Designing an antibody Fv against a Bacteroidaceae phosphatase domain protein

A surface that mixes nonpolar side chains with charged and polar loops poses a chemical problem. Burying nonpolar atoms is generally favorable, but any polar group buried with them loses water and needs a new partner. The site considered here is such a surface, on a phosphotyrosine protein phosphatase I domain-containing protein from Bacteroidaceae.

The target sequence, which may be one domain of the protein: MITEQYVSFGTAKLLKKAGFDEVCATFYSSKEGAPVLLHSRNSELEKKHYSRPTQALAARWLREVHGLNISACFNSNTYKSAVKGWFYMREDTNRNDPDSVYCDIQDYESYEAAFEAGLQKALKLIIKNKEQ

The starting Fv: VH: QVQLTESGPGLVAPSQSLSITCTVSGFSLTKYDVHWVRQPPGKGLEWLVVIEDDGTKYYNSALKSRLSISKDNSKSQVFLKMNSLQTDDTAMYYCARGRSAGYWGQGTTLTVSS VL: DIELTQSPATLSVTPGDSVSLSCRASQSIRKNLHWYQQKSHESPRLLIKYASFRDSGIPSRFSGSGSGTDFTLSINSVETEDFGMYFCQQHFDYPFTFGGGTKLEIK

A model of the two together, with the target as the first chain:
């Protein structure tokens, strides 16, 4: 079955730390529990509750608010012994220099896993810049 | 404006050591990687070594035993040393900034001759 | 080490021709491939980063494509200032090797 992909608990925590405050249909009340169905935003939630957006909404927020574009790419290696996988790229659309693009060196087992890793890295960079 | 400038001895005898300096301006060495690349006359480019923003170093494995790299962040200088020079180390030596190596110095020529 | 094989070694064209330069890696480097132009007695100039992203100020007649092991630099309507050497470099794993180069020369 194909369903919408939501961010993980860890990514939801990073999103809140980074200032994500868009309305979501569900939130995480704990790492292990089922998501809670309540239309809300992070600023309305308890400190340890985290809005649970789709990957698409999180990515759009990163792109529109922070200028960070995340892409997941298939490794189309034609070398006979290579293992196929997915990786992510990150582009800072606010920069116009050689270092505005990053390509991850780690392989992931799925598009969504690579995409999630890219979201997390972008969020960690935002959080690091805020703490300075 | 980003600039990199290499300076070195020009002519060195075999078995001696090379020391060359990359002086940078327009950016901080605490934020960008700097690479060394060489090009023998009439030949292609050979990557030598990188010193990353945090000081981590990676070497061309074939040359690792003869290479060292260091930097002085406050002086905006990166230093390359190569030991046991041979005539086939004759080349233009460049420093370049960043993961994509988008900014290059003008290069400095090293000739190794007896 | 990851080997990069560039072909052809020399490409002779007249201004206005469209050309493609090939770079093939000995293993997957994903999109970790950069293209450089080098004219006589000059430092290399970054053209394309991460296989397909033009660097700032690079004319739109330059484009890059590929992923994995096979990469192409295309020049649509070659201009007289485009003649020189072209190198690919992989930035996937140390050492960050270069291809042997393609010379683009006037016919």
């Amino acid at each position: 079955m194909i369903t919408e992909q939501y961010v993980s608990f860890g990514t939801a925590k990073l999103l809140k730390k980074a200032g994500f405050d868009e309305v979501c249909a569900t939130f995480y009340s704990s790492k292990e529990g089922a998501p809670v169905l309540l239309h809300s935003r992070n600023s309305e939630l308890e400190k340890k509750h985290y809005s649970r957006p789709t990957q698409a909404l999180a990515a759009r927020w990163l792109r529109e608010v922070h200028g960070l574009n995340i892409s997941a790419c298939f490794n189309s290696n034609t070398y006979k012994s290579a293992v196929k996988g997915w990786f992510y790229m990150r582009e800072d659309t606010n920069r116009n220099d050689p270092d505005s693009v990053y390509c991850d060196i780690q392989d992931y087992e799925s598009y969504e896993a690579a995409f999630e890793a890219g979201l997390q890295k972008a969020l960690k960079l935002i959080i690091k810049n805020k703490e300075q | 404006q980003v600039q990199l400038t290499e300076s070195g001895p020009g002519l060195v005898a075999p078995s001696q050591s090379l020391s060359i300096t990359c002086t940078v301006s327009g950016f901080s060495l605490t934020k960008y990687d700097v690479h060394w690349v060489r090009q023998p006359p009439g030949k292609g480019l050979e990557w030598l070594v990188v010193i990353e923003d945090d000081g981590t170093k990676y070497y061309n494995s074939a040359l690792k035993s003869r290479l060292s790299i260091s930097k002085d962040n406050s002086k905006s200088q990166v230093f390359l040393k190569m030991n046991s020079l041979q005539t086939d180390d004759t080349a233009m030596y460049y420093c370049a900034r960043g993961r994509s190596a988008g900014y290059w110095g003008q290069g400095t020529t090293l000739t190794v001759s007896s | 080490d990851i080997e990069l094989t560039q072909s052809p070694a020399t490409l002779s064209v007249t201004p206005g021709d469209s050309v493609s330069l090939s770079c093939r890696a000995s293993q997957s480097i994903r999109k970790n491939l950069h293209w450089y132009q080098q004219k006589s007695h000059e430092s290399p100039r970054l053209l394309i980063k991460y296989a397909s992203f033009r660097d700032s100020g690079i004319p739109s007649r330059f484009s890059g494509s590929g992923s994995g092991t096979d990469f192409t630099l295309s020049i649509n309507s070659v201009e007289t200032e485009d003649f020189g050497m072209y190198f690919c470099q992989q930035h996937f794993d140390y050492p960050f090797t270069f291809g042997g180069g393609t010379k683009l020369e006037i016919k």

Binder residues carry H: for the heavy chain or L: for the light chain, and residues without a prefix belong to the target. Numbering is sequential along each chain rather than by an antibody scheme. All structures and effects on binding here are inferred by computation, not measured. Each mutant is made from, and compared with, the best design so far, called the working design.

1. L:D55N replaces a carboxylate in CDR-L2 with an amide. The starting Fv cannot be placed reliably on the target, so the aspartate has no assignable partners. The substitution is predicted to be neutral and is not kept. Placement remains uncertain, leaving no structural basis for an explanation.

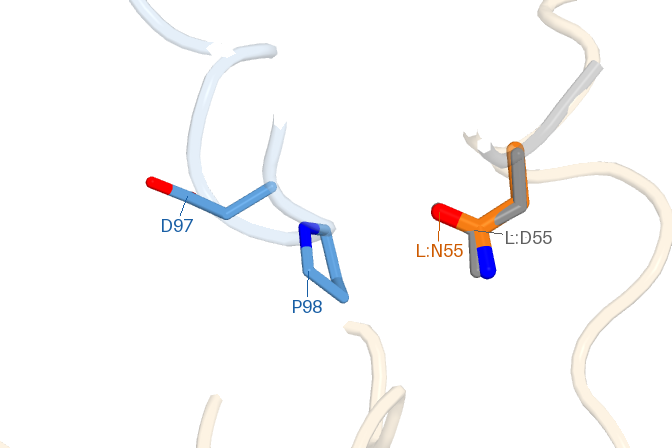
L:D55N is shown near target D97 and P98, with the old side chain gray, the new one orange and target residues blue, as in all close-ups. Dashes in these pictures mark polar contacts in a single prediction; the description keeps to bonds found in a majority of the models.

2. H:Y32N removes an aromatic ring from CDR-H1, while L:N32I makes a CDR-L1 position nonpolar. The contacts of both original residues are unknown at this stage. Together the substitutions are predicted to be deleterious, and the starting Fv remains the working design. The mutant has no dependable binding mode either, and the cost cannot be assigned to one change.

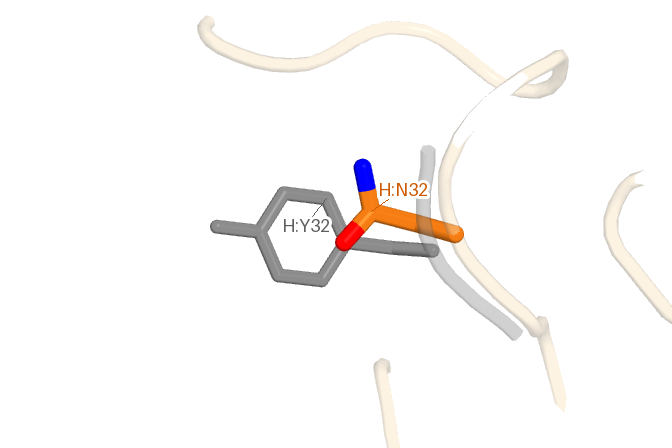
H:Y32N is shown with the old binder superimposed on the new pose and no target residue near enough to draw.

3. H:S100T adds a methyl group to a CDR-H3 serine whose partners are likewise undefined. The predicted effect is neutral, so serine stays. With the complex still unsettled, we learn little about this position's surroundings.

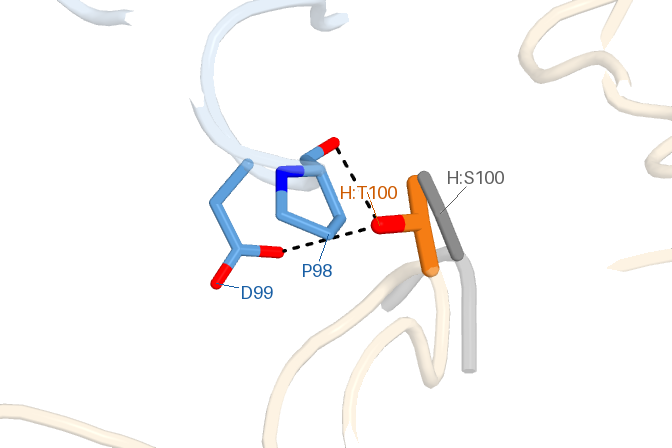
H:S100T is shown with target P98 and D99.

4. H:S100A removes the hydroxyl from that serine, and L:K31Y exchanges a CDR-L1 lysine for tyrosine. Neither old residue has established contacts. This pair is predicted to be beneficial and is carried forward. The complex now has a defined arrangement: H:A100 rests on P98, and L:Y31 lies against F87, M89 and C103 on the target's strands. An aromatic ring plausibly covers this hydrophobic patch better than a charged lysine, and a methyl group suits proline's nonpolar ring, but their separate contributions are unknown.

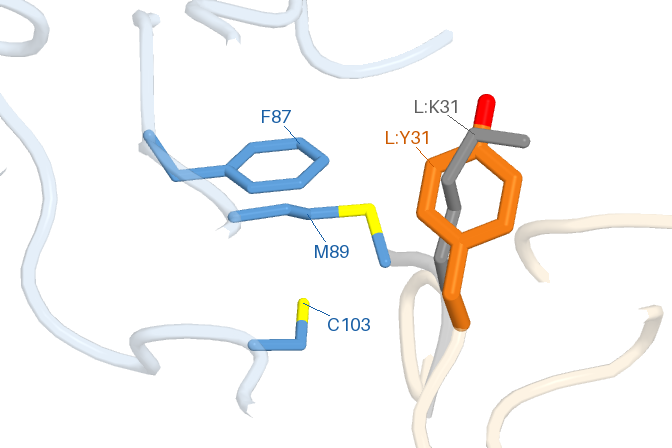
L:K31Y is shown with target F87, M89 and C103.

5. L:H91S shrinks a CDR-L3 residue that makes no persistent contact with the target. The change is predicted to be beneficial, and serine enters the working design. It makes no lasting contact either, although elsewhere H:K31 gains packing against Q132 and H:A100 loses its contact with P98. The smaller side chain may let the loops settle differently, but the contacts alone do not explain the gain.

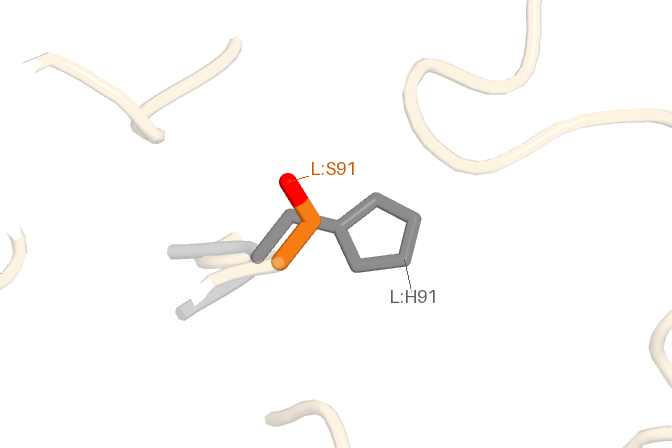
L:H91S is shown with no target residue close enough to draw.

6. L:F53H alters a CDR-L2 ring that lies against E91 and V101. The prediction is neutral, and phenylalanine is retained. Histidine preserves the packing with V101 and forms a hydrogen bond to E91. That bond may only repay the cost of taking two polar groups out of water.

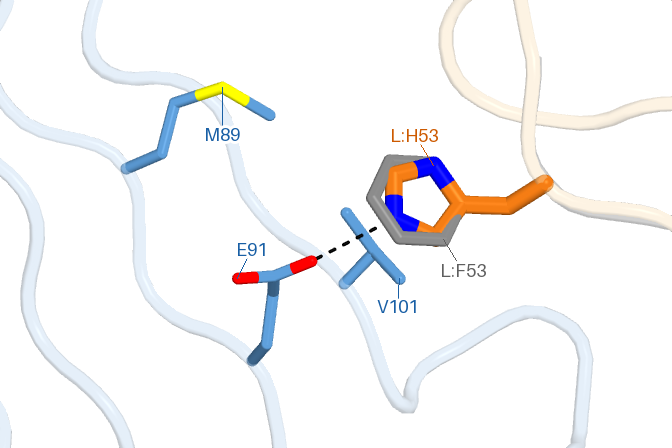
L:F53H is shown with target M89, E91 and V101.

7. L:I29L moves the branch point of a CDR-L1 side chain that does not consistently touch the target. This mutant is predicted to be neutral and is set aside. Leucine also finds no steady partner, while neighboring L:S28 loses its packing with N77, which suggests that this contact contributes little.

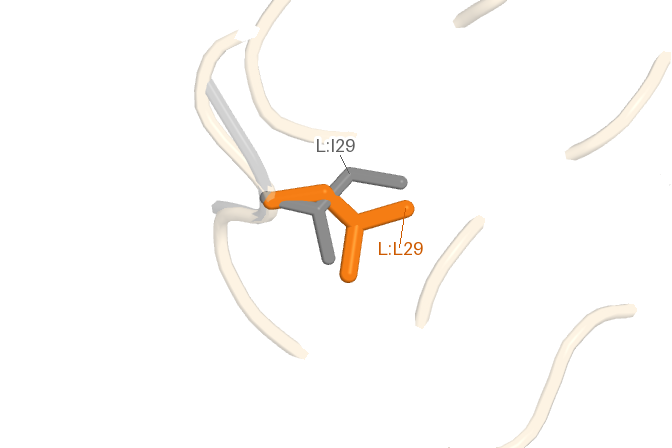
L:I29L is shown without target residues, as none is close enough.

8. L:Y50R puts arginine in place of a CDR-L2 tyrosine that lies across V101, Y102 and C103. It is predicted to be strongly deleterious, so tyrosine stays. The Fv can no longer be positioned with confidence, and arginine's contacts cannot be assigned. A broad ring probably fits this strand as a flexible cation cannot, even with acidic loops on either side.

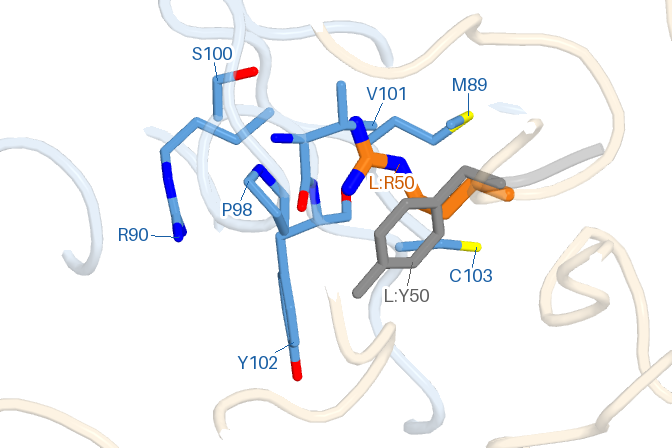
L:Y50R is superimposed on the earlier design's pose, with target M89, P98, V101, Y102 and C103 among the residues drawn.

9. L:Q27W enlarges a CDR-L1 residue that only grazes K80, and L:F53D replaces the ring beside E91 and V101 with a carboxylate. The combination is predicted to be strongly deleterious and is discarded. No reliable complex remains. Aspartate would likely lose packing with V101 and repel E91, whereas the tolerated histidine keeps a ring without adding negative charge. The tryptophan may also be responsible.

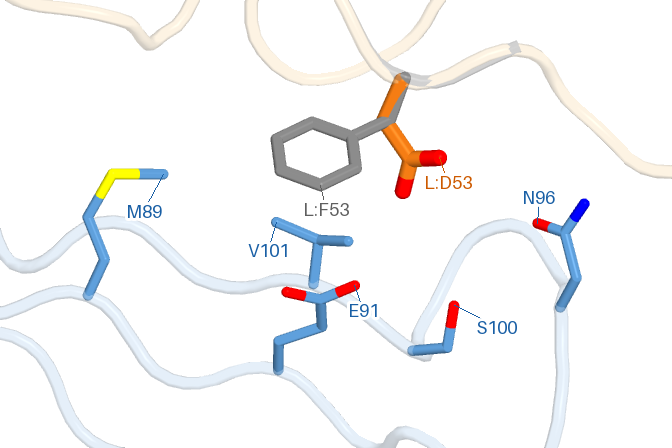
L:F53D is superimposed on the earlier design's pose, with target M89, E91, N96, S100 and V101.

10. H:Y32F removes the hydroxyl from a CDR-H1 tyrosine that rests against D99. A neutral effect is predicted, and the working design is unchanged. Phenylalanine makes the same contact, so the hydroxyl appears dispensable. Whether the ring is needed remains open, because mutant 2 removes it only alongside another substitution.

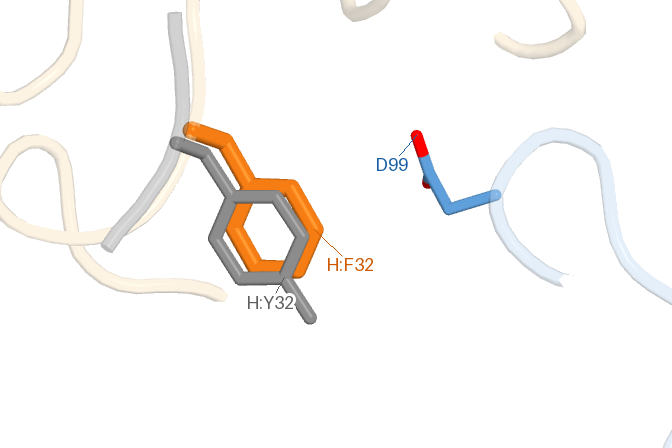
H:Y32F is shown with target D99.

11. L:R30M and L:D55Q each remove a charge. In CDR-L1, L:R30 packs against F87, C103 and I105, hydrogen bonds to the backbone of D104, I105 and Q106, and forms a salt bridge with D107. L:D55 touches P98. The double mutant is predicted to be strongly deleterious, and neither change is kept. Its binding geometry becomes uncertain. Loss of arginine is the likelier cause, since methionine can imitate its packing but not its polar network. Still, the substitutions are not separated, and the neutral L:D55N result comes from a design without a defined interface.

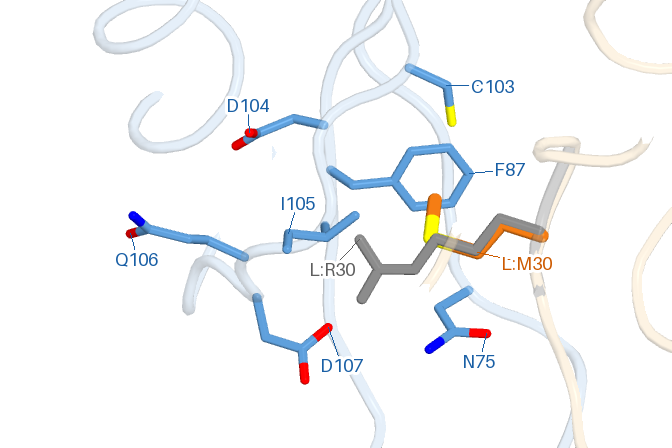
L:R30M is superimposed on the earlier design's pose, with target N75, F87 and C103 through D107.

12. H:K31D reverses the charge of a CDR-H1 lysine that packs against and hydrogen bonds to Q132. L:F96W enlarges a CDR-L3 ring with no stable target contact. The pair is predicted to be beneficial, and both join the working design. H:D31 forms a salt bridge with K128 on a target helix, L:W96 has no regular target partner, and H:R99 gains packing against Y102. Better charge complementarity or an indirect adjustment of CDR-H3 could each account for the gain.

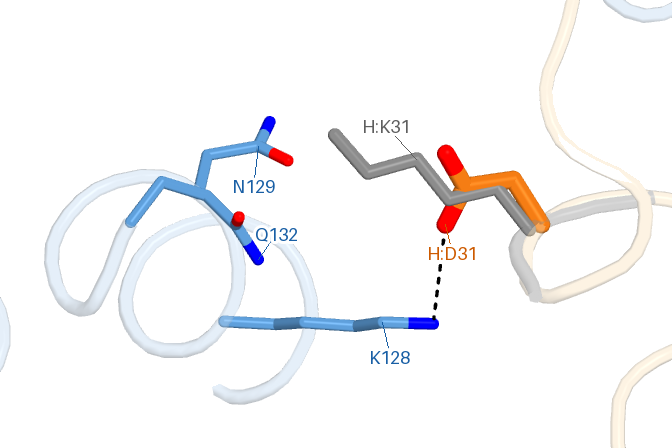
H:K31D is shown with target K128, N129 and Q132.

13. H:D31A removes the carboxylate that pairs with K128. The substitution is predicted to be neutral, and aspartate remains in the working design. Alanine makes no sustained contact, so the salt bridge seems to add little, as is common for ion pairs near solvent. The gain in mutant 12 may therefore owe more to removing lysine or introducing tryptophan.

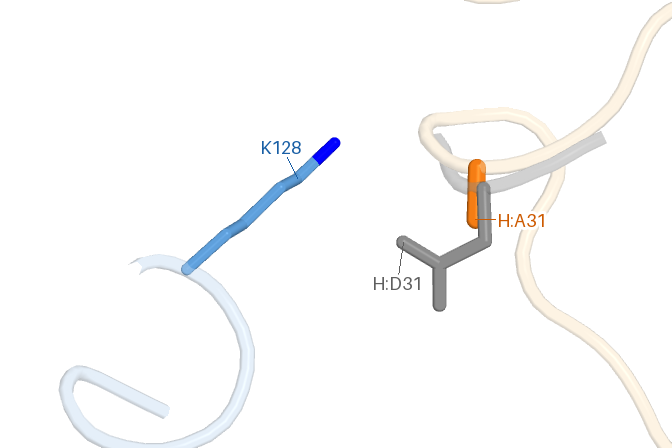
H:D31A is shown with target K128.

14. H:A101M lengthens a CDR-H3 side chain that has no consistent target partner. Methionine is predicted to be beneficial and is adopted. It does not steadily touch the target either, although H:D31 gains a hydrogen bond to Q132. Improved packing within the Fv is possible, but the contacts do not establish the reason.

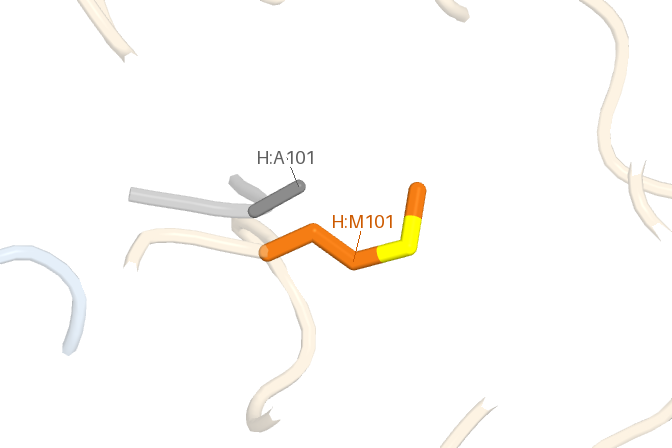
H:A101M is shown with no target residue within drawing range.

Mutant 14 is the best design overall, carrying H:K31D, H:S100A, H:A101M, L:K31Y, L:H91S and L:F96W. Relative to the start, this set is predicted to be strongly beneficial, and the interface is modelled with confidence.

The final Fv: VH: QVQLTESGPGLVAPSQSLSITCTVSGFSLTDYDVHWVRQPPGKGLEWLVVIEDDGTKYYNSALKSRLSISKDNSKSQVFLKMNSLQTDDTAMYYCARGRAMGYWGQGTTLTVSS VL: DIELTQSPATLSVTPGDSVSLSCRASQSIRYNLHWYQQKSHESPRLLIKYASFRDSGIPSRFSGSGSGTDFTLSINSVETEDFGMYFCQQSFDYPWTFGGGTKLEIK

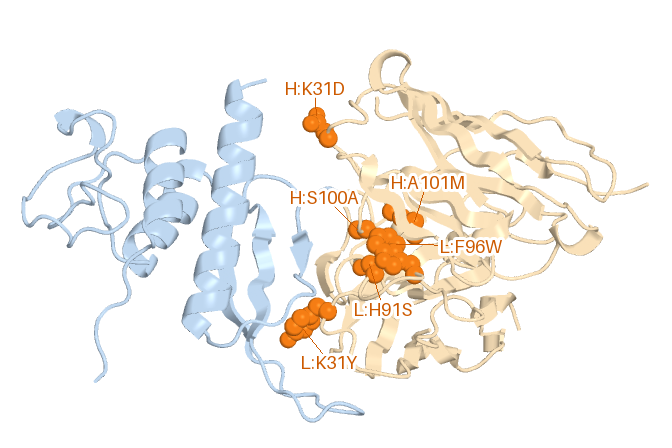
The whole final complex is shown with the target pale blue, the binder pale orange and side chains that differ from the start as orange spheres.

The predictions favor a binder whose light chain covers the target's strands with aromatic rings: L:Y31 over F87, M89 and C103, L:Y50 along V101 to C103, and phenylalanine or histidine at L:53 beside E91 and V101. Next to these, they favor arginine at L:30, where one side chain supplies packing, backbone hydrogen bonds and a salt bridge to D107.

The target loop from N96 to D99 provides a second contact area. In the final model, H:A100, H:Y103, L:L46, L:K49 and L:D55 surround P98, L:K49 hydrogen bonds to N96 and the D97 backbone, and H:R97 pairs with D99, though most of these contacts are not tested individually. H:32 accepts tyrosine or phenylalanine, and H:31 accepts aspartate or alanine. Away from direct contact, serine at L:91 and methionine at H:101 are favored, with less certain support for tryptophan at L:96.

The predictions argue most clearly against arginine at L:50. On the evidence of double mutants, they also discourage a carboxylate at L:53 and the loss of arginine at L:30.